# Reading a nanobody interface with dynein light chain

The target is dynein light chain from Ascaridoidea.

Target sequence: MEQKLRVSLTVSKMTSDMEQDAIACAKIAAVKYQSKSDIAAYVREQFDKRYMPRWHCIVADDFGYSVVPDPMNYICFELGSYGVLLFKSG

Starting nanobody (VHH), numbered sequentially along the chain: QVQLVESGGGVVQAGGSLRLSCAASGSNYVLIFMAWYRQAPGNVRRLVAAIPSASGATNYEDSVRGRFTISRDNAENTVSLQMNSLKPEDTAIYYCNVNYYDRVTKEYEESWGQGTQVTVSS

Structure prediction before any mutation:
Amino acid sequence: MEQKLRVSLTVSKMTSDMEQDAIACAKIAAVKYQSKSDIAAYVREQFDKRYMPRWHCIVADDFGYSVVPDPMNYICFELGSYGVLLFKSG
Amino acid sequence: QVQLVESGGGVVQAGGSLRLSCAASGSNYVLIFMAWYRQAPGNVRRLVAAIPSASGATNYEDSVRGRFTISRDNAENTVSLQMNSLKPEDTAIYYCNVNYYDRVTKEYEESWGQGTQVTVSS
Repeated sequence: MEQKLRVSLTVSKMTSDMEQDAIACAKIAAVKYQSKSDIAAYVREQFDKRYMPRWHCIVADDFGYSVVPDPMNYICFELGSYGVLLFKSG
Repeated sequence: QVQLVESGGGVVQAGGSLRLSCAASGSNYVLIFMAWYRQAPGNVRRLVAAIPSASGATNYEDSVRGRFTISRDNAENTVSLQMNSLKPEDTAIYYCNVNYYDRVTKEYEESWGQGTQVTVSS
């Protein structure tokens, strides 16, 4: 039985549709993949395909960050014990 | 809370087809994605296919890619799984799953169907 993964938004600077896509991508990836690297790669690849490159994604238990995203292309949220940062820059 | 109504399971010969359907109901929620899982005897429940409610890519377990198709009817909040070229190893209880945001509790939640048996005979 797969564990329920709780979602908590930390920051969202993107459209409602993009926000839903980010959460869906991350939850699906977390069900499919064990590795944090694979989860991050899946989410980034989906966003590159859907919303044009260049997206970047970090998945880790705990991290600090400082980024300068393109406007309206930025989300950070918790998924279970993971932090997920997803943004477009470049 | 989102309630799920599943249908479409049954017994079919190998090589045959079945179509599963699942309708999500209730109010005050936003669907995030809908999915089908399956659980074979003695095994854990595993993802078969998922479809985001917004415009995202469908996802399939490798063993069903090219044979199963997940689709969604936005007007009815219904997800379907068209299962073609069925094999005995597809025999399992199939569960509908929805992930949603509950507007009342302001929490991301999931709900499960009761499961529907699919049996593929050789």

All the structures and binding effects described here come from computational prediction, and none has been measured.

## CDR2 and its neighbouring loops

What does N59H do in the binder's CDR2 loop? The variant is predicted to bind worse than the starting design. Histidine replaces a small amide with a larger aromatic ring, but neither design has a dependable placement on the target, so contacts cannot explain the decline. The starting design remains the current lead.

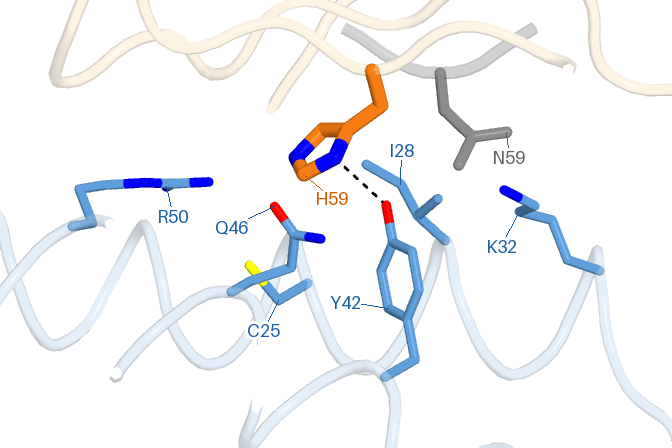
The binder's N59H change is shown with the old side chain in gray, the new one in orange, and target residues including I28, K32 and Y42 in blue. In every panel, a dashed line is a polar contact in that particular model; the text follows the consensus of the predictions, so the two can differ.

How does the binder fare with S55N in CDR2 and Y108F in CDR3 together? This pair is inferior by the score. One change lengthens a polar side chain and the other removes a hydroxyl from a ring. With the binding mode uncertain before and after, and both made at once, neither can be singled out.

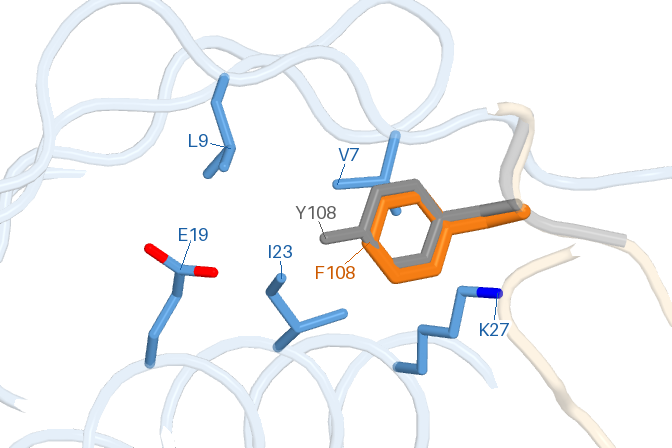
Binder change Y108F is shown with target residues V7, L9, E19, I23 and K27.

What about A50S, which adds a hydroxyl to a small CDR2 side chain? Predicted affinity decreases. The binder still has no settled position on the target, leaving the cause open, and alanine stays.

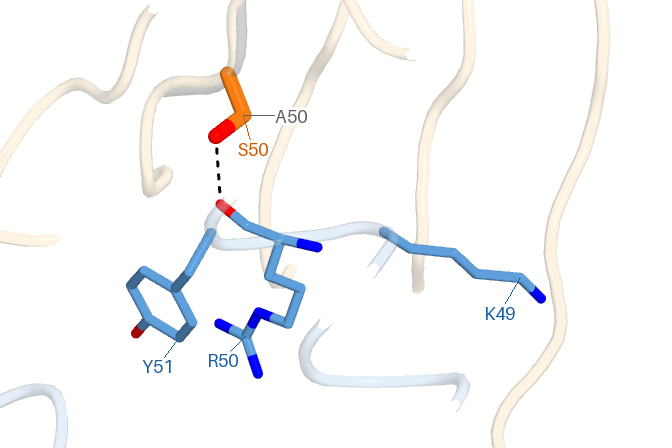
A50S appears with target residues K49, R50 and Y51, with the old binder laid onto the new pose.

And if the same position becomes larger and more hydrophobic, with A50I? Predicted binding is about the same. The branched side chain brings no well-defined complex, and the starting design is kept.

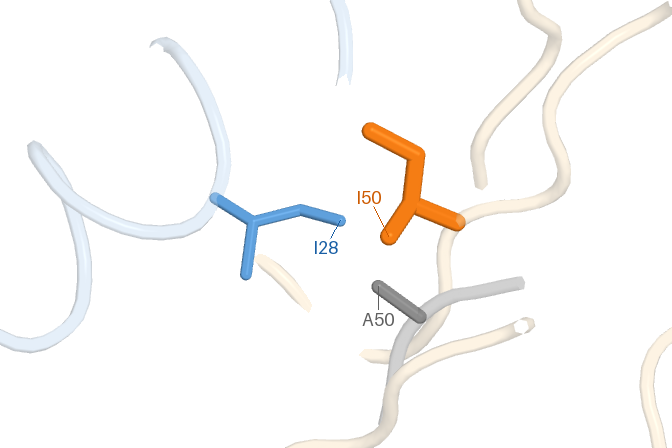
Binder change A50I is shown with target residue I28.

What happens when I32P in CDR1 is combined with A57S in CDR2? The combination is expected to hurt. Proline restricts a loop's backbone and serine adds polarity, but their effects cannot be separated here, and there are no trustworthy contacts to consult. Neither change is retained.

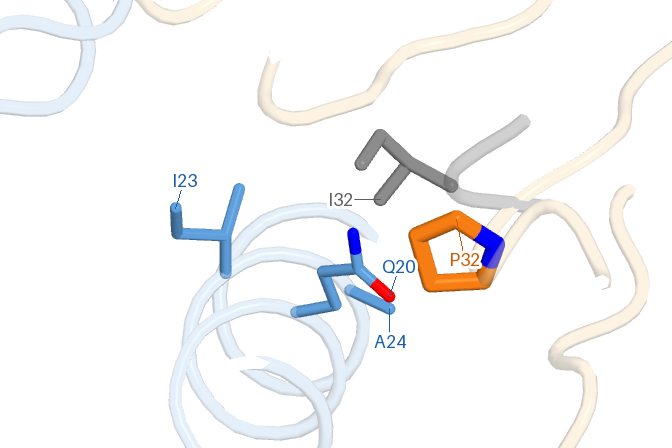
Binder change I32P is drawn with target residues Q20, I23 and A24.

How does a negative charge in CDR1, introduced by F33D, affect the design? The variant is a poorer predicted binder. An aromatic ring gives way to a short carboxylate, but the docking is unresolved with either residue, so the loss cannot be traced to a target contact.

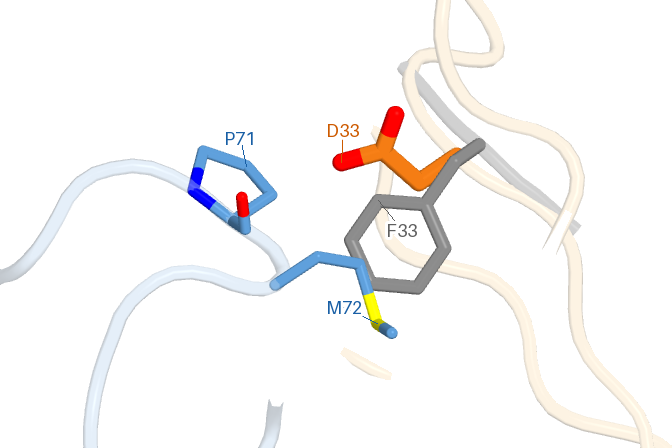
F33D appears with target residues P71 and M72, with the old binder laid onto the new pose.

What comes of making S55W and N59H together in CDR2? This variant is predicted to bind better, and it becomes the current lead with both changes. Where the starting design has no reliable placement, this one adopts a defined pose. Binder W55 lies against Q46 and R50 on a target helix, while binder H59 rests against the target's K32.

Tryptophan offers a broad ring that can cover the long side chains of glutamine and arginine, which serine is too small to do. Since N59H alone is unfavorable, adding W55 appears to make the difference. Whether H59 helps once W55 is present is unknown, because S55W has not been tried alone.

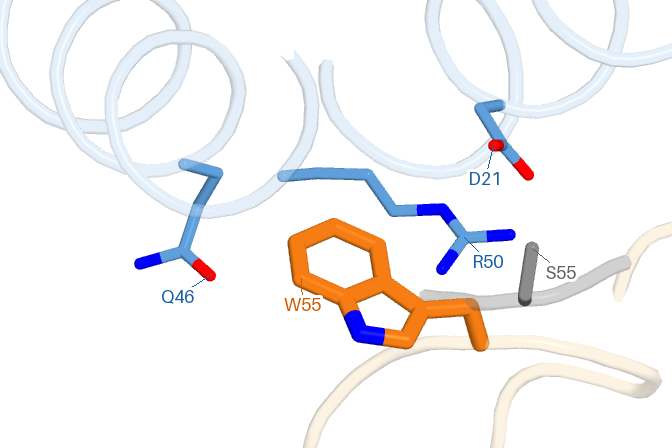
Binder change S55W is shown with target residues D21, Q46 and R50.

## Position 108 in CDR3, with positions 50 and 33

What does a larger ring in CDR3, Y108W, do to this lead? Predicted affinity decreases sharply. In the current lead, binder Y108 touches V7 on a target strand and E19, Q20 and I23 on a helix, and it donates a hydrogen bond to E19. With tryptophan, the complex is no longer placed reliably. A plausible reading is that the bulkier ring cannot reproduce tyrosine's fit and hydrogen-bond geometry.

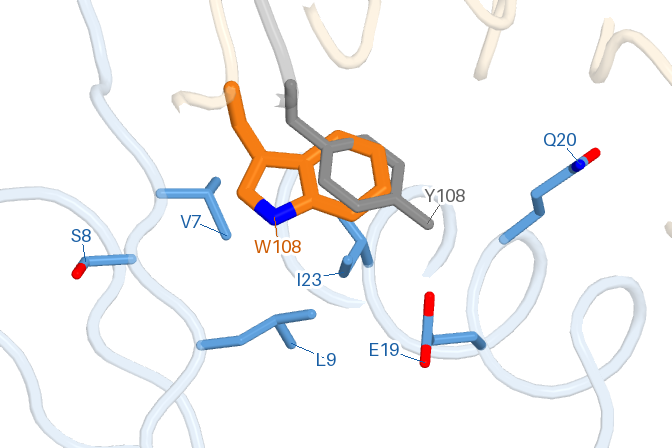
Binder change Y108W is drawn with target residues including V7, L9, E19, Q20 and I23.

How does A50I behave in CDR2 now that W55 and H59 are present? It leaves predicted binding essentially unchanged. Binder A50 has no consistent contact with the target, whereas I50 reaches the target's I28, and binder W55 picks up a contact with target C25. Additional contact evidently need not improve a design, and the contacts do not say why these bring no benefit. The current lead keeps A50.

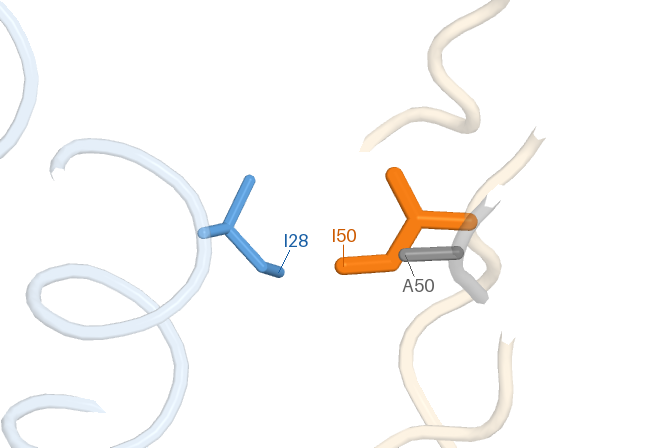
The binder's A50I change appears alongside the target's I28.

What if Y108F keeps the ring and removes only its hydroxyl? The variant is far inferior by the score. Phenylalanine could in principle cover target V7 and I23 as tyrosine does, but it cannot hydrogen-bond to E19 through its side chain, and the defined pose is lost. So small a chemical difference suggests that the hydroxyl is central to this position's role.

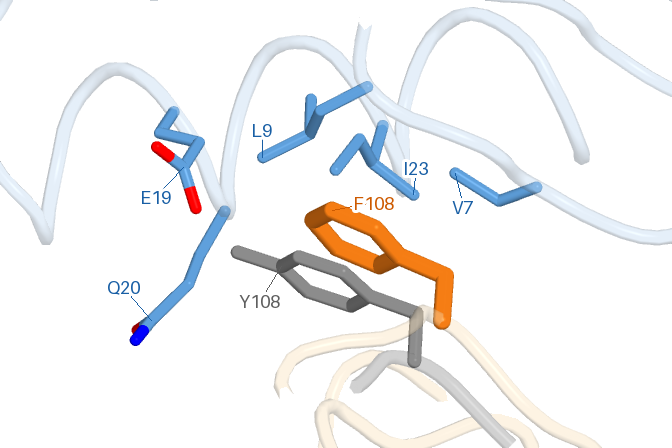
Y108F is laid onto the earlier design's pose, with target residues V7, L9, E19, Q20 and I23.

How does an aliphatic side chain compare, as in Y108L? It is predicted to bind much worse. Leucine is hydrophobic, but it has neither the flat ring that lies by target V7 and I23 nor the hydroxyl for E19, and no dependable complex emerges. Hydrophobic character alone seems insufficient, so Y108 stays.

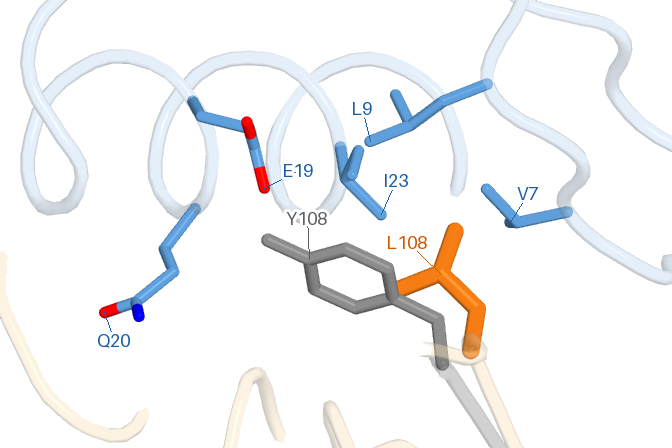
Y108L is overlaid on the earlier design's pose, with target residues V7, L9, E19, Q20 and I23.

What is the effect of F33D in CDR1 of the current lead? The change is expected to hurt greatly. Binder F33 sits against A24 and K27 on the target helix, and with aspartate the binding mode becomes uncertain. One might imagine a salt bridge to K27, but much of a lysine side chain is hydrocarbon. The likely preference here is for nonpolar surface, which a short, strongly hydrated carboxylate cannot provide.

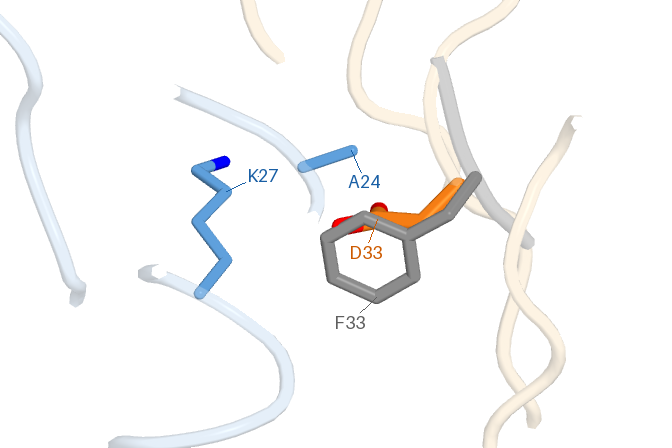
Binder change F33D is shown with target residues A24 and K27.

What happens with a polar amide at position 108, through Y108Q? The result is a much poorer predicted binder. Glutamine can donate a hydrogen bond, yet the model finds no convincing arrangement to replace tyrosine's contacts with target V7, E19, Q20 and I23. A donor on a flexible chain apparently cannot stand in for one held on a rigid ring.

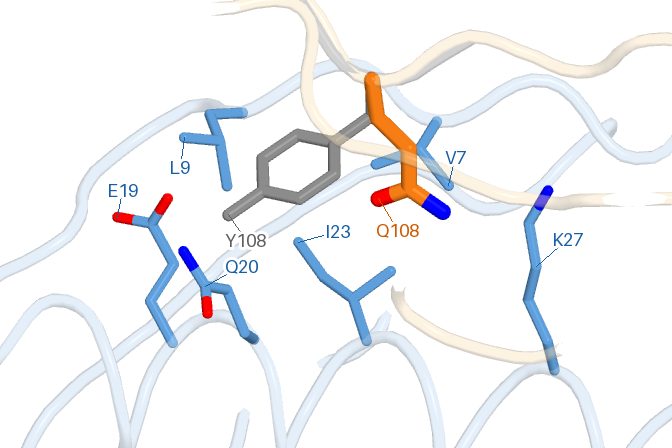
Y108Q is placed on the earlier design's pose, with target residues including V7, E19, Q20, I23 and K27.

And with a positive charge there, through Y108R? Predicted affinity decreases steeply. Arginine could in principle pair with target E19, tyrosine's hydrogen-bond partner, but the variant has no secure placement. Its long, charged side chain may be poorly suited to the neighbouring V7 and I23. The current lead still carries only S55W and N59H.

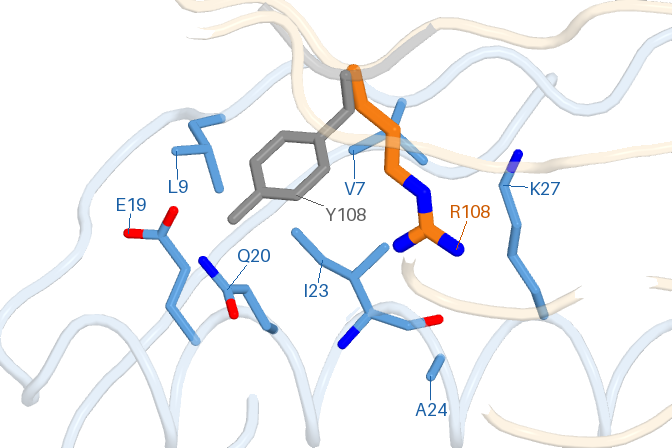
Y108R is laid onto the earlier design's pose, with target residues including V7, E19, I23, A24 and K27.

## CDR2 and CDR1 along the target helices

What does W55E, an acid in place of the CDR2 ring, do? The variant is predicted to bind far worse. Binder W55 covers target Q46 and R50, and with glutamate the pose is no longer credible, despite the possible attraction to R50. This supports the inference that broad ring contact is what serves this site. It also fits the unresolved docking of the earlier designs with serine or asparagine here, and W55 is retained.

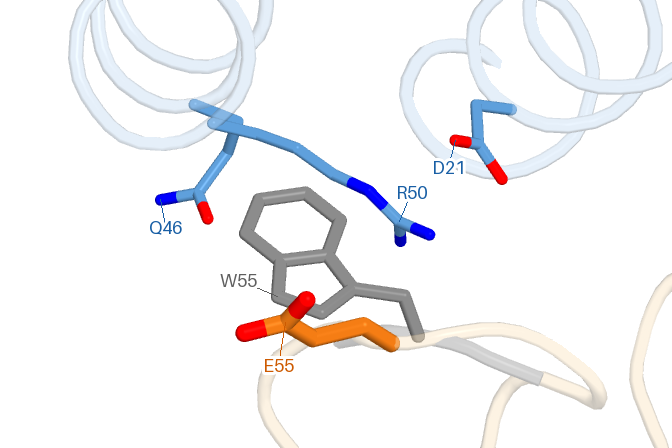
Binder change W55E is drawn with target residues D21, Q46 and R50.

How does the design respond to F33L in CDR1? This variant is superior by the score and becomes the current lead. Where phenylalanine touches target A24 and K27, leucine touches K27 and I28, shifting the contact along the helix. Elsewhere, binder Y108 gains a contact with target L9.

Leucine preserves the nonpolar character that aspartate removes, so the position seems to need hydrophobicity without needing a ring. Its smaller, branched shape may suit I28 and let the rest of the binder sit more closely.

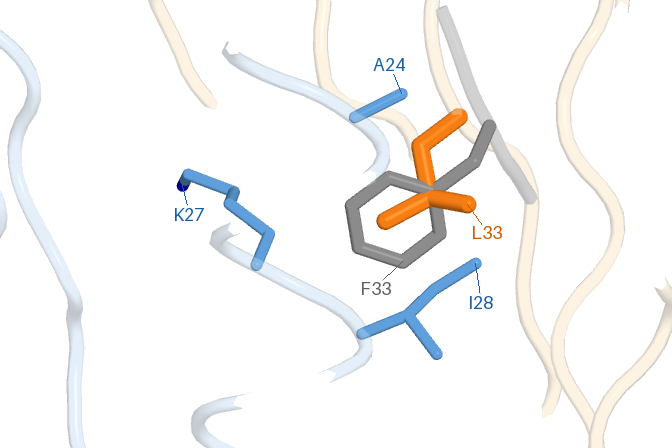
Binder change F33L is shown with target residues A24, K27 and I28.

What about I32N, which puts an amide at the adjacent CDR1 position? Predicted affinity increases greatly, and the change joins S55W, N59H and F33L in the current lead. Binder I32 simply leans against target Q20 and A24. N32 keeps the A24 contact and forms hydrogen bonds to the backbone of Q20 and to the side chains of Q20 and K27.

Other contacts adjust as well. Binder H59 now reaches target V31, and binder Y108 gains a hydrogen bond to Q20, giving up its close packing against E19 while keeping the hydrogen bond to it. Asparagine is near isoleucine in size but can both donate and accept hydrogen bonds, so it probably satisfies polar groups that isoleucine could only cover.

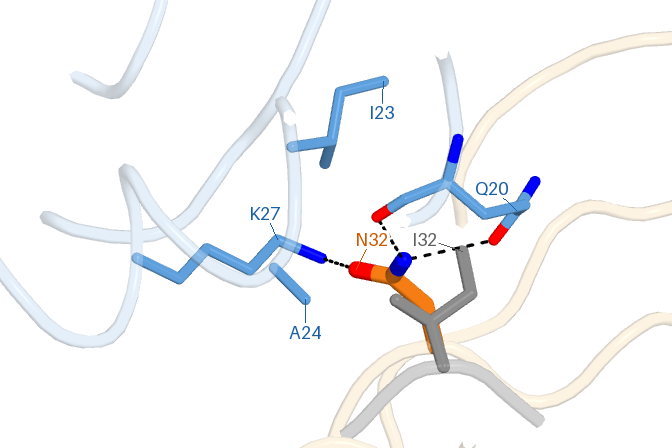
Binder change I32N is drawn with target residues Q20, I23, A24 and K27.

## CDR3 between strand and helix

With N32 and L33 in place, what does Y108F do? It makes a far poorer predicted binder. In the current lead, Y108 contacts target V7, L9, Q20 and I23 and hydrogen-bonds to E19 and Q20. Without the hydroxyl, the complex again loses its defined arrangement. The new CDR1 interactions apparently cannot compensate, and tyrosine is kept.

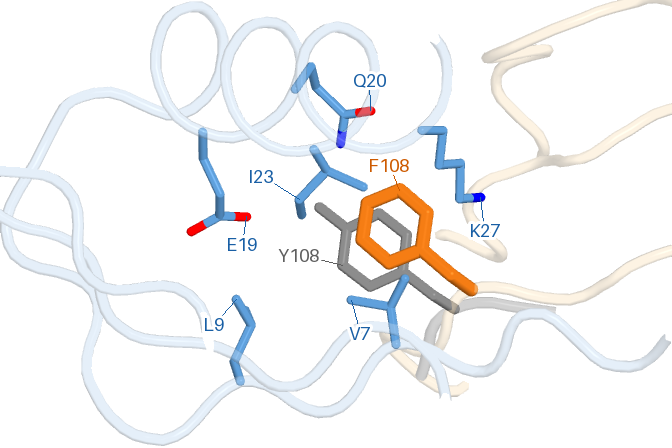
Binder change Y108F appears with target residues V7, L9, E19, Q20, I23 and K27.

How does Y108W fare in this same setting? It is expected to hurt severely. Tyrosine's contacts across the target's strand and helix, including the hydrogen bonds to E19 and Q20, give way to an uncertain binding mode. Tryptophan has both a ring and a donor, so the result suggests that the size of the ring and the position of its polar group matter too.

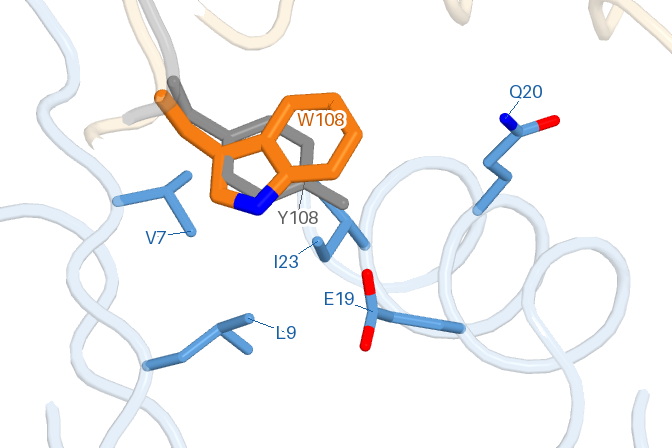
Binder change Y108W appears with target residues V7, L9, E19, Q20 and I23.

## The interface as a whole

The best design overall carries I32N, F33L, S55W and N59H. It is predicted to bind far better than the starting nanobody, and its interface is modelled with confidence.

Final sequence: QVQLVESGGGVVQAGGSLRLSCAASGSNYVLNLMAWYRQAPGNVRRLVAAIPSAWGATHYEDSVRGRFTISRDNAENTVSLQMNSLKPEDTAIYYCNVNYYDRVTKEYEESWGQGTQVTVSS

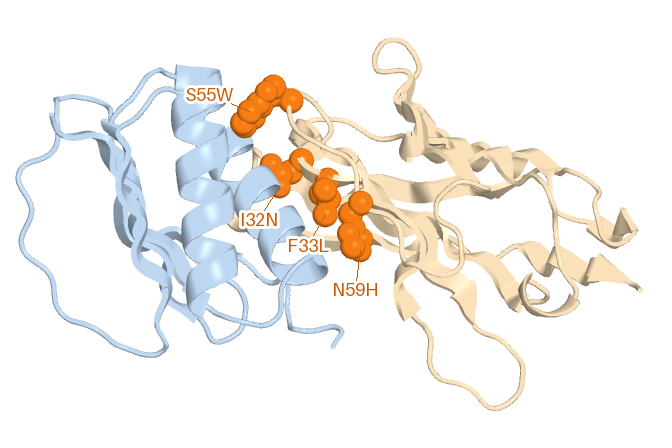
The whole final complex is shown with the target in pale blue, the binder in pale orange, and the side chains that differ from the start as orange spheres.

So what does this target want from a binder? The predictions favor one that follows the target helix from E19 to K32 and reaches out to both the strand bearing V7 and L9 and the helix bearing Q46 and R50. At binder position 108 they favor tyrosine, whose ring meets target V7, L9 and I23 while it hydrogen-bonds to E19 and Q20. At position 55 they favor the broad ring of tryptophan, which in the final model lies against target D21, Q46 and R50.

In CDR1, the predictions favor different chemistry at adjacent positions: a compact amide at 32, to hydrogen-bond with target Q20 and K27, and a medium-sized hydrophobic side chain at 33, to sit against K27 and I28. Binder H59 meets target V31 and K32, although its own benefit is unproven. Binder L47 in the framework, P52 and N99 touch target V31, I28 and K27 respectively, but no variant tests their preferences.

The predictions offer no reward for enlarging position 50 to isoleucine. They argue against acidic residues at 33 or 55, even with a target lysine or arginine close by, and against exchanging Y108 for phenylalanine, tryptophan, leucine, glutamine or arginine. At these positions, the favored side chain is the one that matches the local shape and hydrogen bonding, and an opposite charge is no substitute.